# Minibinder variants against a DUF4262 domain-containing protein

The target is a DUF4262 domain-containing protein from Gammaproteobacteria.

Target sequence: MFLDEMPGKFRYPQPEDAEDKTLLADIQRKGWHHFAVSGGDGLPGYTFSVGHFLNLNHPELIVVGLKDALASKLLDSAAVRIRGLKKPYQPYRLYNDIADGLEVMFLPVAFPHYKEYLGFANWFYQSLPAPYPALQMVWPDPKGVFPWQPGYDARFHRAQPLLGKAPASPLGQR

Starting binder sequence: FSSFEDVEFDEGNPPLAIMAISTANNIDQLEDEDPGAAEIVKRFRKELERAYEEKDAKGLLRLMAELFRVFQAR

Co-folded model of the target and the binder:
């Protein structure tokens, strides 16, 4: 694998507290850990994975604006499905295999957002000579409308900022 | 390469393909955010295409690190 072909490139970081130790233990035991950051002061909460790139050959995932329990459930479902994929979830395509009755689209996370949104993943991958890849799992409003589409429910606008370039087409195909 | 869609996924080297797609998308992001970066964007796309076609993992990593620093410098 890419990481295996560069011996000495990845090294586990040294834990500084119990939370670090828990994250490392989960990653070594099951292959990944989910980290949730609570929302507040008008800003949405978000949940992201650590370990998908190292152990699953897949970008890390982040979901923004869903309650922790739902976000964790969606990310757990995605991790299970990733093990069976022939190739990673592709940017700008619709997927309905994560949860019944839900379509999602993945947007690449732009590097300027890594510091604010992916702190523990940045810490975990600090030994790498280049940024690890990350995708935002974008969820639609209750009518199935995505943030970049006309008619998106304004109540969700602040809940789900986009961390990367929106699809070129308003319909988000391909 | 003119966009991420030009990067064909190579099942024989999945991490290289993943990193190339991530790089292509971030080059697209730079182009959108900074129209004055046309020369840098053109150079980055040319190098991405070369590194991916030649399976040059080190070249791809250097390109990604350079691209990351360009975003940080802005």
């Amino acid at each position: 694998m890419f990481l295996d072909e560069m011996p000495g490139k990845f090294r586990y970081p040294q834990p500084e507290d119990a939370e670090d130790k828990t994250l490392l233990a989960d990653i070594q035991r099951k292959g990944w850990h989910h980290f949730a950051v609570s929302g507040g002061d008008g800003l949405p909460g978000y949940t992201f994975s650590v370990g998908h790139f190292l152990n699953l050959n897949h970008p890390e995932l982040i979901v923004v604006g869903l309650k922790d329990a739902l976000a964790s459930k969606l990310l757990d479902s995605a991790a299970v499905r990733i093990r069976g994929l022939k190739k990673p979830y592709q940017p700008y395509r619709l997927y309905n295999d994560i949860a019944d009755g839900l379509e999602v689209m993945f947007l690449p996370v732009a590097f300027p957002h890594y510091k604010e949104y992916l702190g523990f993943a940045n810490w975990f991958y600090q030994s790498l000579p280049a940024p690890y890849p990350a995708l935002q799992m974008v969820w639609p409003d209750p009518k199935g409308v995505f943030p970049w589409q006309p008619g998106y429910d304004a109540r969700f606008h602040r809940a789900q900022p986009l961390l990367g370039k929106a699809p070129a087409s308003p319909l988000g195909q391909r | 390469f003119s966009s991420f869609e030009d990067v064909e996924f190579d099942e024989g080297n999945p991490p290289l393909a993943i990193m190339a797609i991530s790089t292509a998308n971030n080059i697209d992001q730079l182009e959108d955010e900074d129209p004055g970066a046309a020369e840098i964007v053109k150079r980055f796309r040319k190098e991405l295409e070369r590194a991916y076609e030649e399976k040059d993992a080190k070249g791809l990593l250097r390109l990604m690190a350079e691209l990351f620093r360009v975003f940080q410098a802005r």

All structures and binding outcomes here are computed predictions, so experiments might show something different.

## Trial 1: I to T at position 18 and F to V at position 68

Here I to T at position 18 and F to V at position 68 together lower predicted binding. In helix 1, T18 gains target F53 and a hydrogen bond to target N57 but loses P88. In helix 3, V68 keeps target P131 but no longer reaches F111, and the binder shifts position. Lost hydrophobic contact is a plausible cause, though neither mutation is isolated. The starting design remains the baseline.

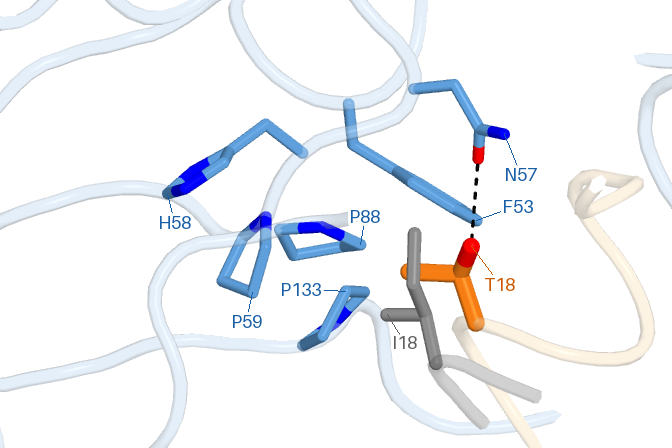
I to T at position 18, with the old side chain gray, the new one orange and target residues, including N57, P59 and P88, blue. Here and below, any dashes link polar atoms that lie close in one sampled model; only those that persist from model to model count as bonds in the text.

## Trial 2: D to E at position 32

In this model, D to E at position 32 appears to leave the binder better at binding the target. D32 in helix 1 forms a salt bridge with target K165, whereas E32 has no stable partner, so the local contacts do not explain the gain. Elsewhere, binder E5, I18 and N25 pick up target Q173, P91 and K165, respectively. E32 joins the baseline.

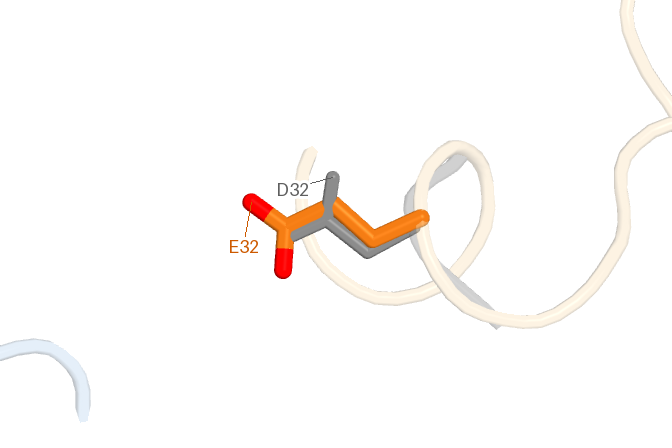
D to E at position 32, with the old binder overlaid on the new pose and no target residue close enough to draw.

## Trial 3: D to E at position 28

Following D to E at position 28, the binder is predicted to bind as strongly as before. Either acid at this helix 1 position forms a salt bridge with target K165. The longer glutamate also lies against that lysine, with no evident benefit. The baseline keeps D28.

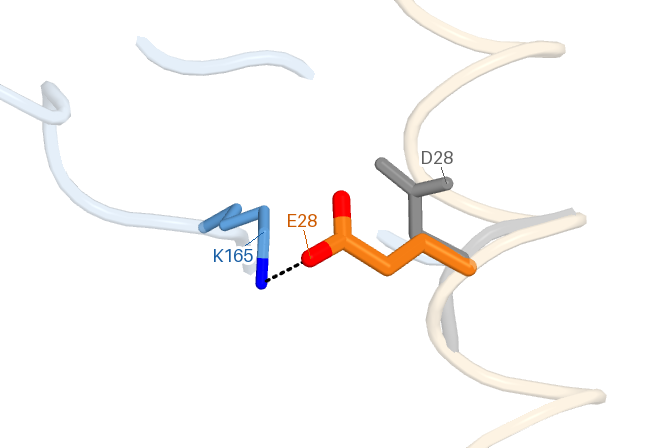
D to E at position 28, beside target K165.

## Trial 4: P to M at position 15

The binder receives P to M at position 15, and the predicted outcome for binding is an improvement. P15 in helix 1 touches target F2 and N57. Methionine keeps these and extends to target F53, H58, P59 and P88, suggesting that its long, flexible side chain fills a largely nonpolar patch beyond proline's reach. Binder F9 loses target P88, while binder I18 gains Q90. M15 is carried forward.

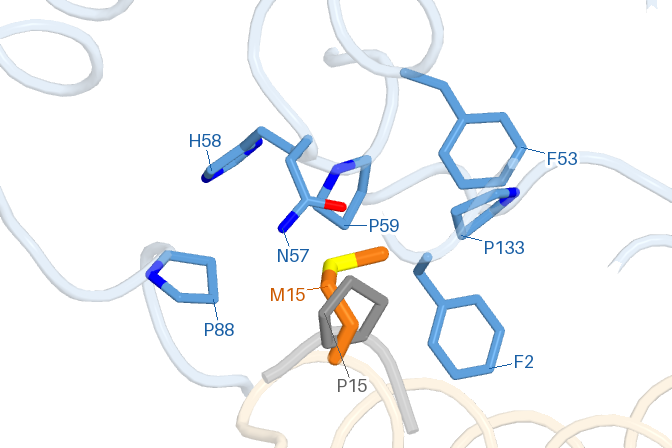
P to M at position 15, among target residues including F2, F53, H58 and P59.

## Trial 5: F to K at position 4

F to K at position 4 is expected to leave the strength of the complex unchanged. In this baseline, neither the aromatic ring nor the lysine makes lasting contact with the target from this loop, which may explain the tolerance. F4 stays.

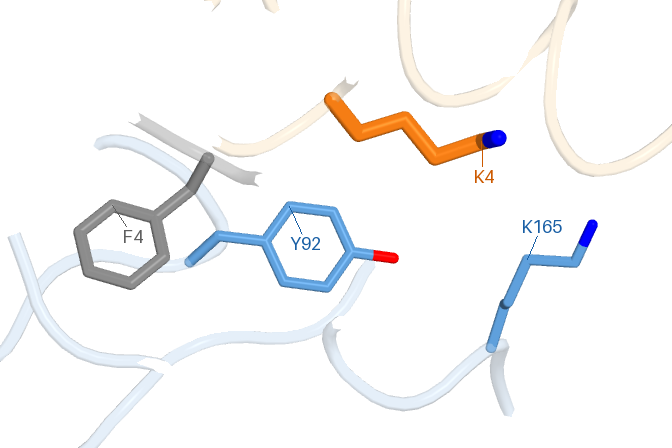
F to K at position 4 near target Y92 and K165, with the old binder overlaid on the new pose.

## Trial 6: F to M at position 71

With F to M at position 71, the modelled binder grips the target about the same. Both side chains reach from helix 3 to target F111 and P112, so an aromatic ring seems unnecessary here. A new hydrogen bond from binder Q72 to the target F111 backbone brings no net gain. The baseline keeps F71.

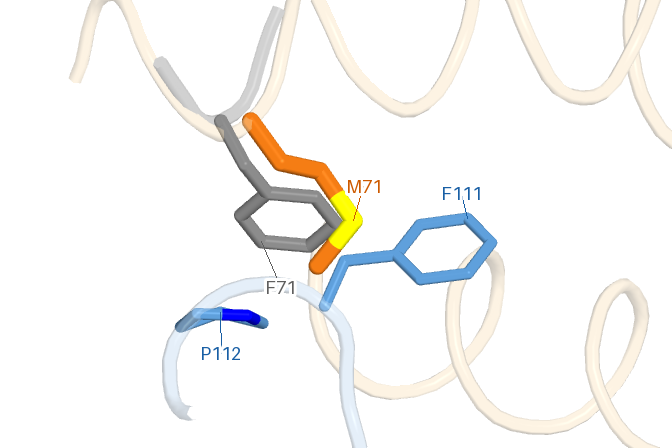
F to M at position 71, beside target F111 and P112.

## Trial 7: S to F at position 3

Here S to F at position 3 keeps predicted binding steady. Neither residue in this loop settles against the target, so the added hydrophobic surface appears to go unused. The mutation is not kept.

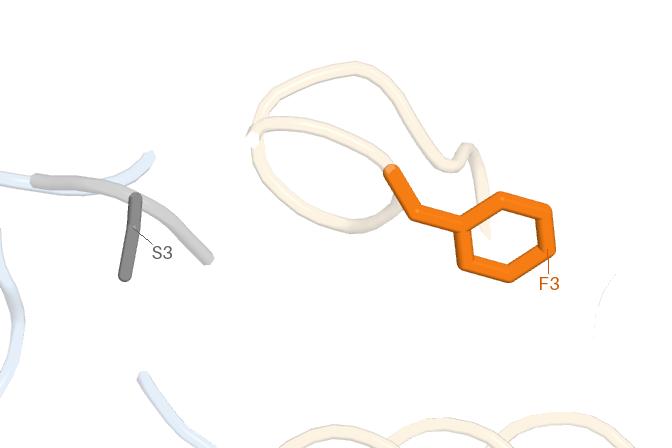
S to F at position 3, with the old binder overlaid on the new pose and no target residue within drawing range.

## Trial 8: N to V at position 25 and Q to V at position 29

In this model, N to V at position 25 and Q to V at position 29 appear to make the binder better at binding. Both lie in helix 1. V25 trades a hydrogen bond to target Y92 for nonpolar contact with Y92 and P108, while still touching K165. Q29 only grazes target A110 and P112, whereas V29 rests against K165.

Binder F4, S22 and N26 also gain contacts, although binder D28 loses its salt bridge. The valines probably suit the target's rings and the hydrocarbon stem of its lysine, but neither can be credited alone. Both enter the baseline.

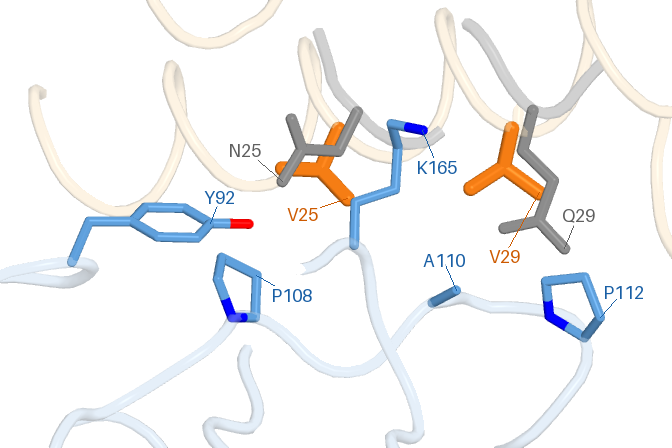
N to V at position 25 and Q to V at position 29, with target Y92, P108, A110, P112 and K165.

## Trial 9: A to R at position 57

Following A to R at position 57, the binder is predicted to bind more weakly. Both residues in helix 3 touch target F2 and E5, and arginine forms no salt bridge with that glutamate. The binder's N-terminal loop gains contacts, but binder M64 loses target F111. The extra bulk may disturb how helix 3 sits. A57 stays.

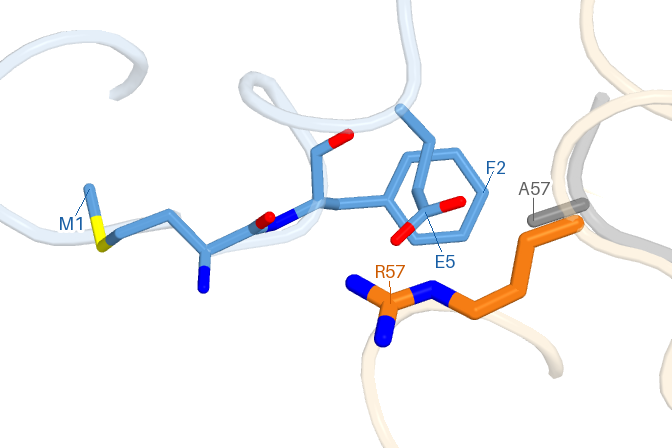
A to R at position 57, beside target M1, F2 and E5.

## Trial 10: M to F at position 19

The mutation is M to F at position 19, and the computed outcome is no change in binding. Phenylalanine keeps this helix 1 position against target F2 and P133 and adds F53. Binder S22 meanwhile loses target P108, possibly offsetting that addition. The baseline keeps M19.

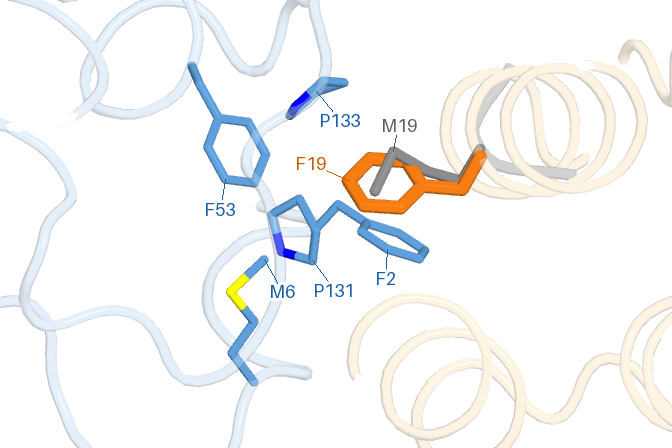
M to F at position 19, among target residues including F2, F53 and P133.

## Trial 11: N to V at position 26 and E to D at position 32

Together, N to V at position 26 and E to D at position 32 are expected to weaken the complex. N26 in helix 1 touches target A110 and F111 and hydrogen-bonds to the F111 backbone. Valine's side chain cannot make that bond and keeps only nonpolar contact with F111.

In this baseline, binder E32 forms a salt bridge with target K165, which D32 preserves. The lost hydrogen bond is therefore a plausible cause, but D32 also reverses the favorable mutation of trial 2 and may contribute. Neither mutation is kept.

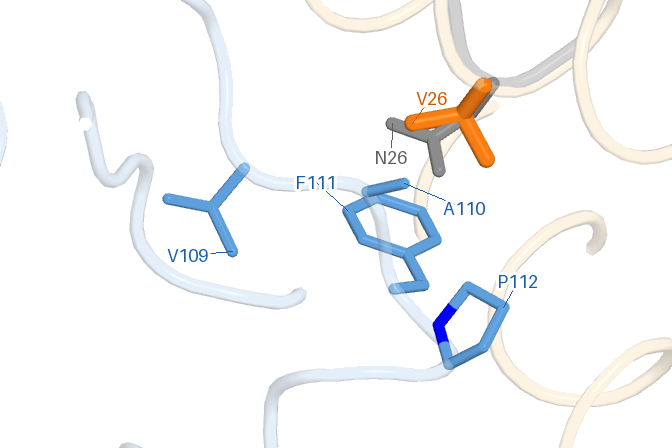
N to V at position 26, beside target V109, A110, F111 and P112.

## Trial 12: F to L at position 68

With F to L at position 68, the binder's predicted grip is about the same. Leucine in helix 3 gives up target Y114 but retains F111 and P131. The valine in trial 1 loses F111, which suggests that reach matters more here than aromaticity. F68 stays.

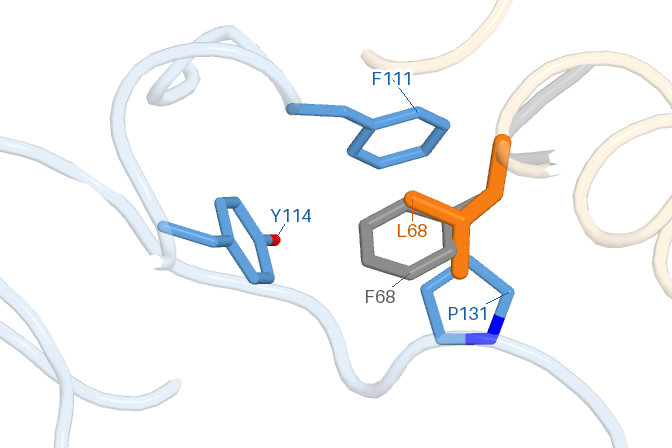
F to L at position 68, with target F111, Y114 and P131.

## Trial 13: N to S at position 13 and M to I at position 64

Here N to S at position 13 and M to I at position 64 keep computed binding steady. Loop position 13 has no persistent target contact either way. In helix 3, isoleucine meets target F111 and P131 as methionine does. Binder L61 loses target A130 and binder F68 loses Y114, at no apparent cost. The baseline is unchanged.

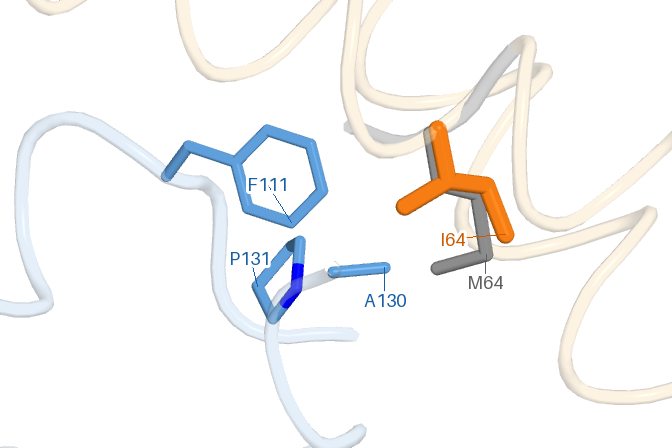
M to I at position 64, with target F111, A130 and P131.

## Trial 14: E to I at position 5

In this model, E to I at position 5 appears to leave the binder worse at binding. Binder E5, in the N-terminal loop, lies against target A168 and hydrogen-bonds to its backbone. Isoleucine touches target Y92 instead, and binder F4 loses target K165. The glutamate may anchor the loop in a way that a nonpolar side chain cannot. It stays in the baseline.

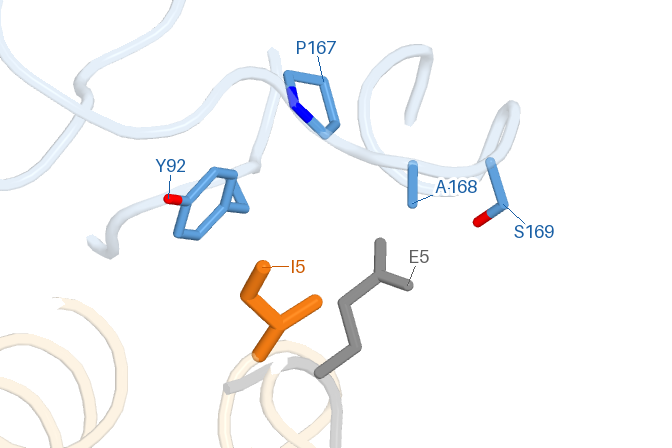
E to I at position 5, with target Y92, P167, A168 and S169.

## Trial 15: K to N at position 58

Following K to N at position 58, the binder is expected to bind as strongly as before. K58 in helix 3 forms a salt bridge with target E5, while asparagine only brushes target E5 and P7. The bridge seems to add little, as is common when water competes for charged groups. K58 stays.

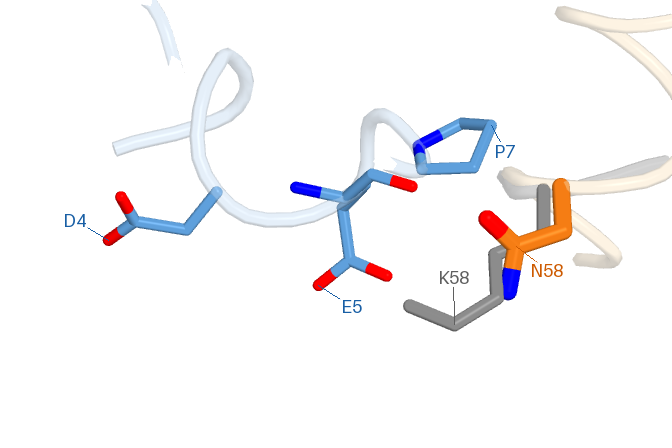
K to N at position 58, near target D4, E5 and P7.

## Trial 16: E to V at position 5 and E to W at position 33

The binder receives E to V at position 5 and E to W at position 33, and the predicted outcome is a decline in binding. V5 loses the hydrogen bond to target A168 and finds no stable replacement. W33 in helix 1 leans on target P112, which E33 scarcely reaches, but binder F4, I18 and V25 lose target K165, P59 and P108, respectively. The result fits a lost loop anchor, though tryptophan's own effect is unresolved. Neither mutation is kept.

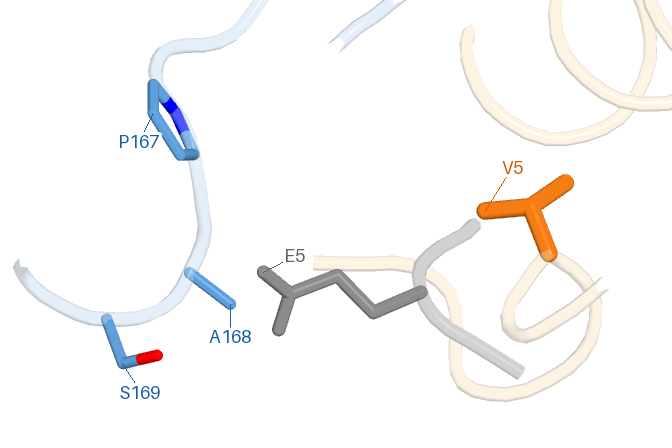
E to V at position 5, near target P167, A168 and S169.

## Trial 17: E to I at position 5 and M to Y at position 15

E to I at position 5, combined with M to Y at position 15, is expected to weaken the complex. I5 again exchanges target A168 for Y92, now adding a backbone hydrogen bond to target R93. Y15 gains target M1 but loses F53, H58 and P59, perhaps because its rigid ring cannot follow methionine's path. Since I5 is unfavorable alone, tyrosine's share is uncertain. The baseline is unchanged.

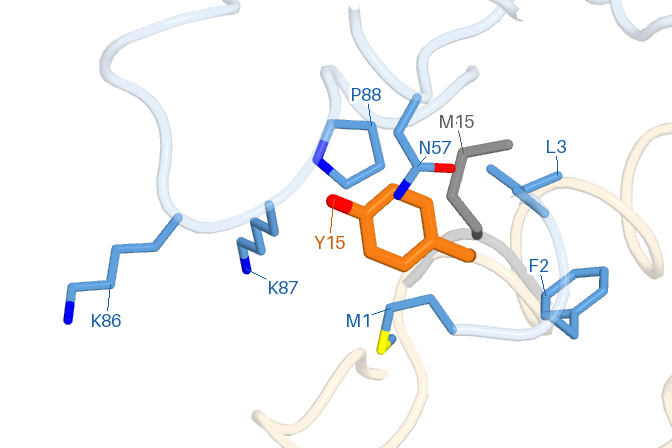
M to Y at position 15, among target residues including M1, F2, N57 and P88.

## Trial 18: K to E at position 58

With K to E at position 58, the modelled binder holds the target about as well as before. Reversing the charge removes the salt bridge to target E5 and leaves E58 without a lasting partner, while binder I21 loses target P91. As in trial 15, the bridge appears dispensable. K58 stays.

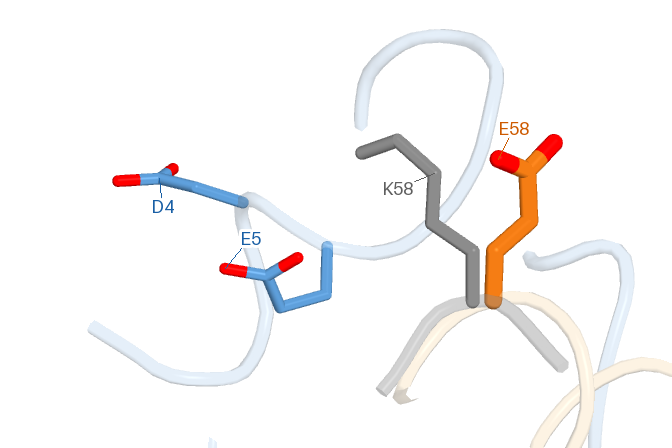
K to E at position 58, near target D4 and E5.

## The final design

The best design combines P to M at position 15, N to V at position 25, Q to V at position 29 and D to E at position 32. It is predicted to bind far better than the starting design, and its interface is modelled with confidence.

Final binder sequence: FSSFEDVEFDEGNPMLAIMAISTAVNIDVLEEEDPGAAEIVKRFRKELERAYEEKDAKGLLRLMAELFRVFQAR

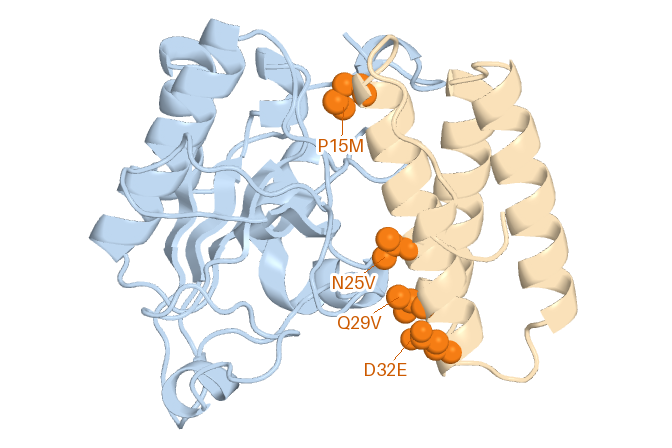
The final complex, with the target pale blue, the binder pale orange and side chains that differ from the start as orange spheres.

## What the predictions favor against this target

The predictions favor a mostly hydrophobic face on binder helices 1 and 3. In helix 1, methionine at position 15 reaches the target patch around F53, H58 and P59, supported by binder I18 and by methionine or phenylalanine at 19. Valines at 25 and 29 are favored as a pair near target Y92, P108 and K165, and glutamate is preferred to aspartate at 32.

In helix 3, positions 64, 68 and 71 cover target F111 and nearby prolines with sizeable nonpolar side chains, which need not be aromatic. Position 57 does better with alanine than with arginine.

The polar residues that appear worth keeping bond to the target backbone: binder E5 to A168 and, less certainly, binder N26 to F111. The charge at binder position 58 matters little. The predictions argue against nonpolar replacements at position 5. More tentatively, because the evidence comes from paired mutations, they also disfavor valine at 26 and shrinking positions 18 and 68 to threonine and valine.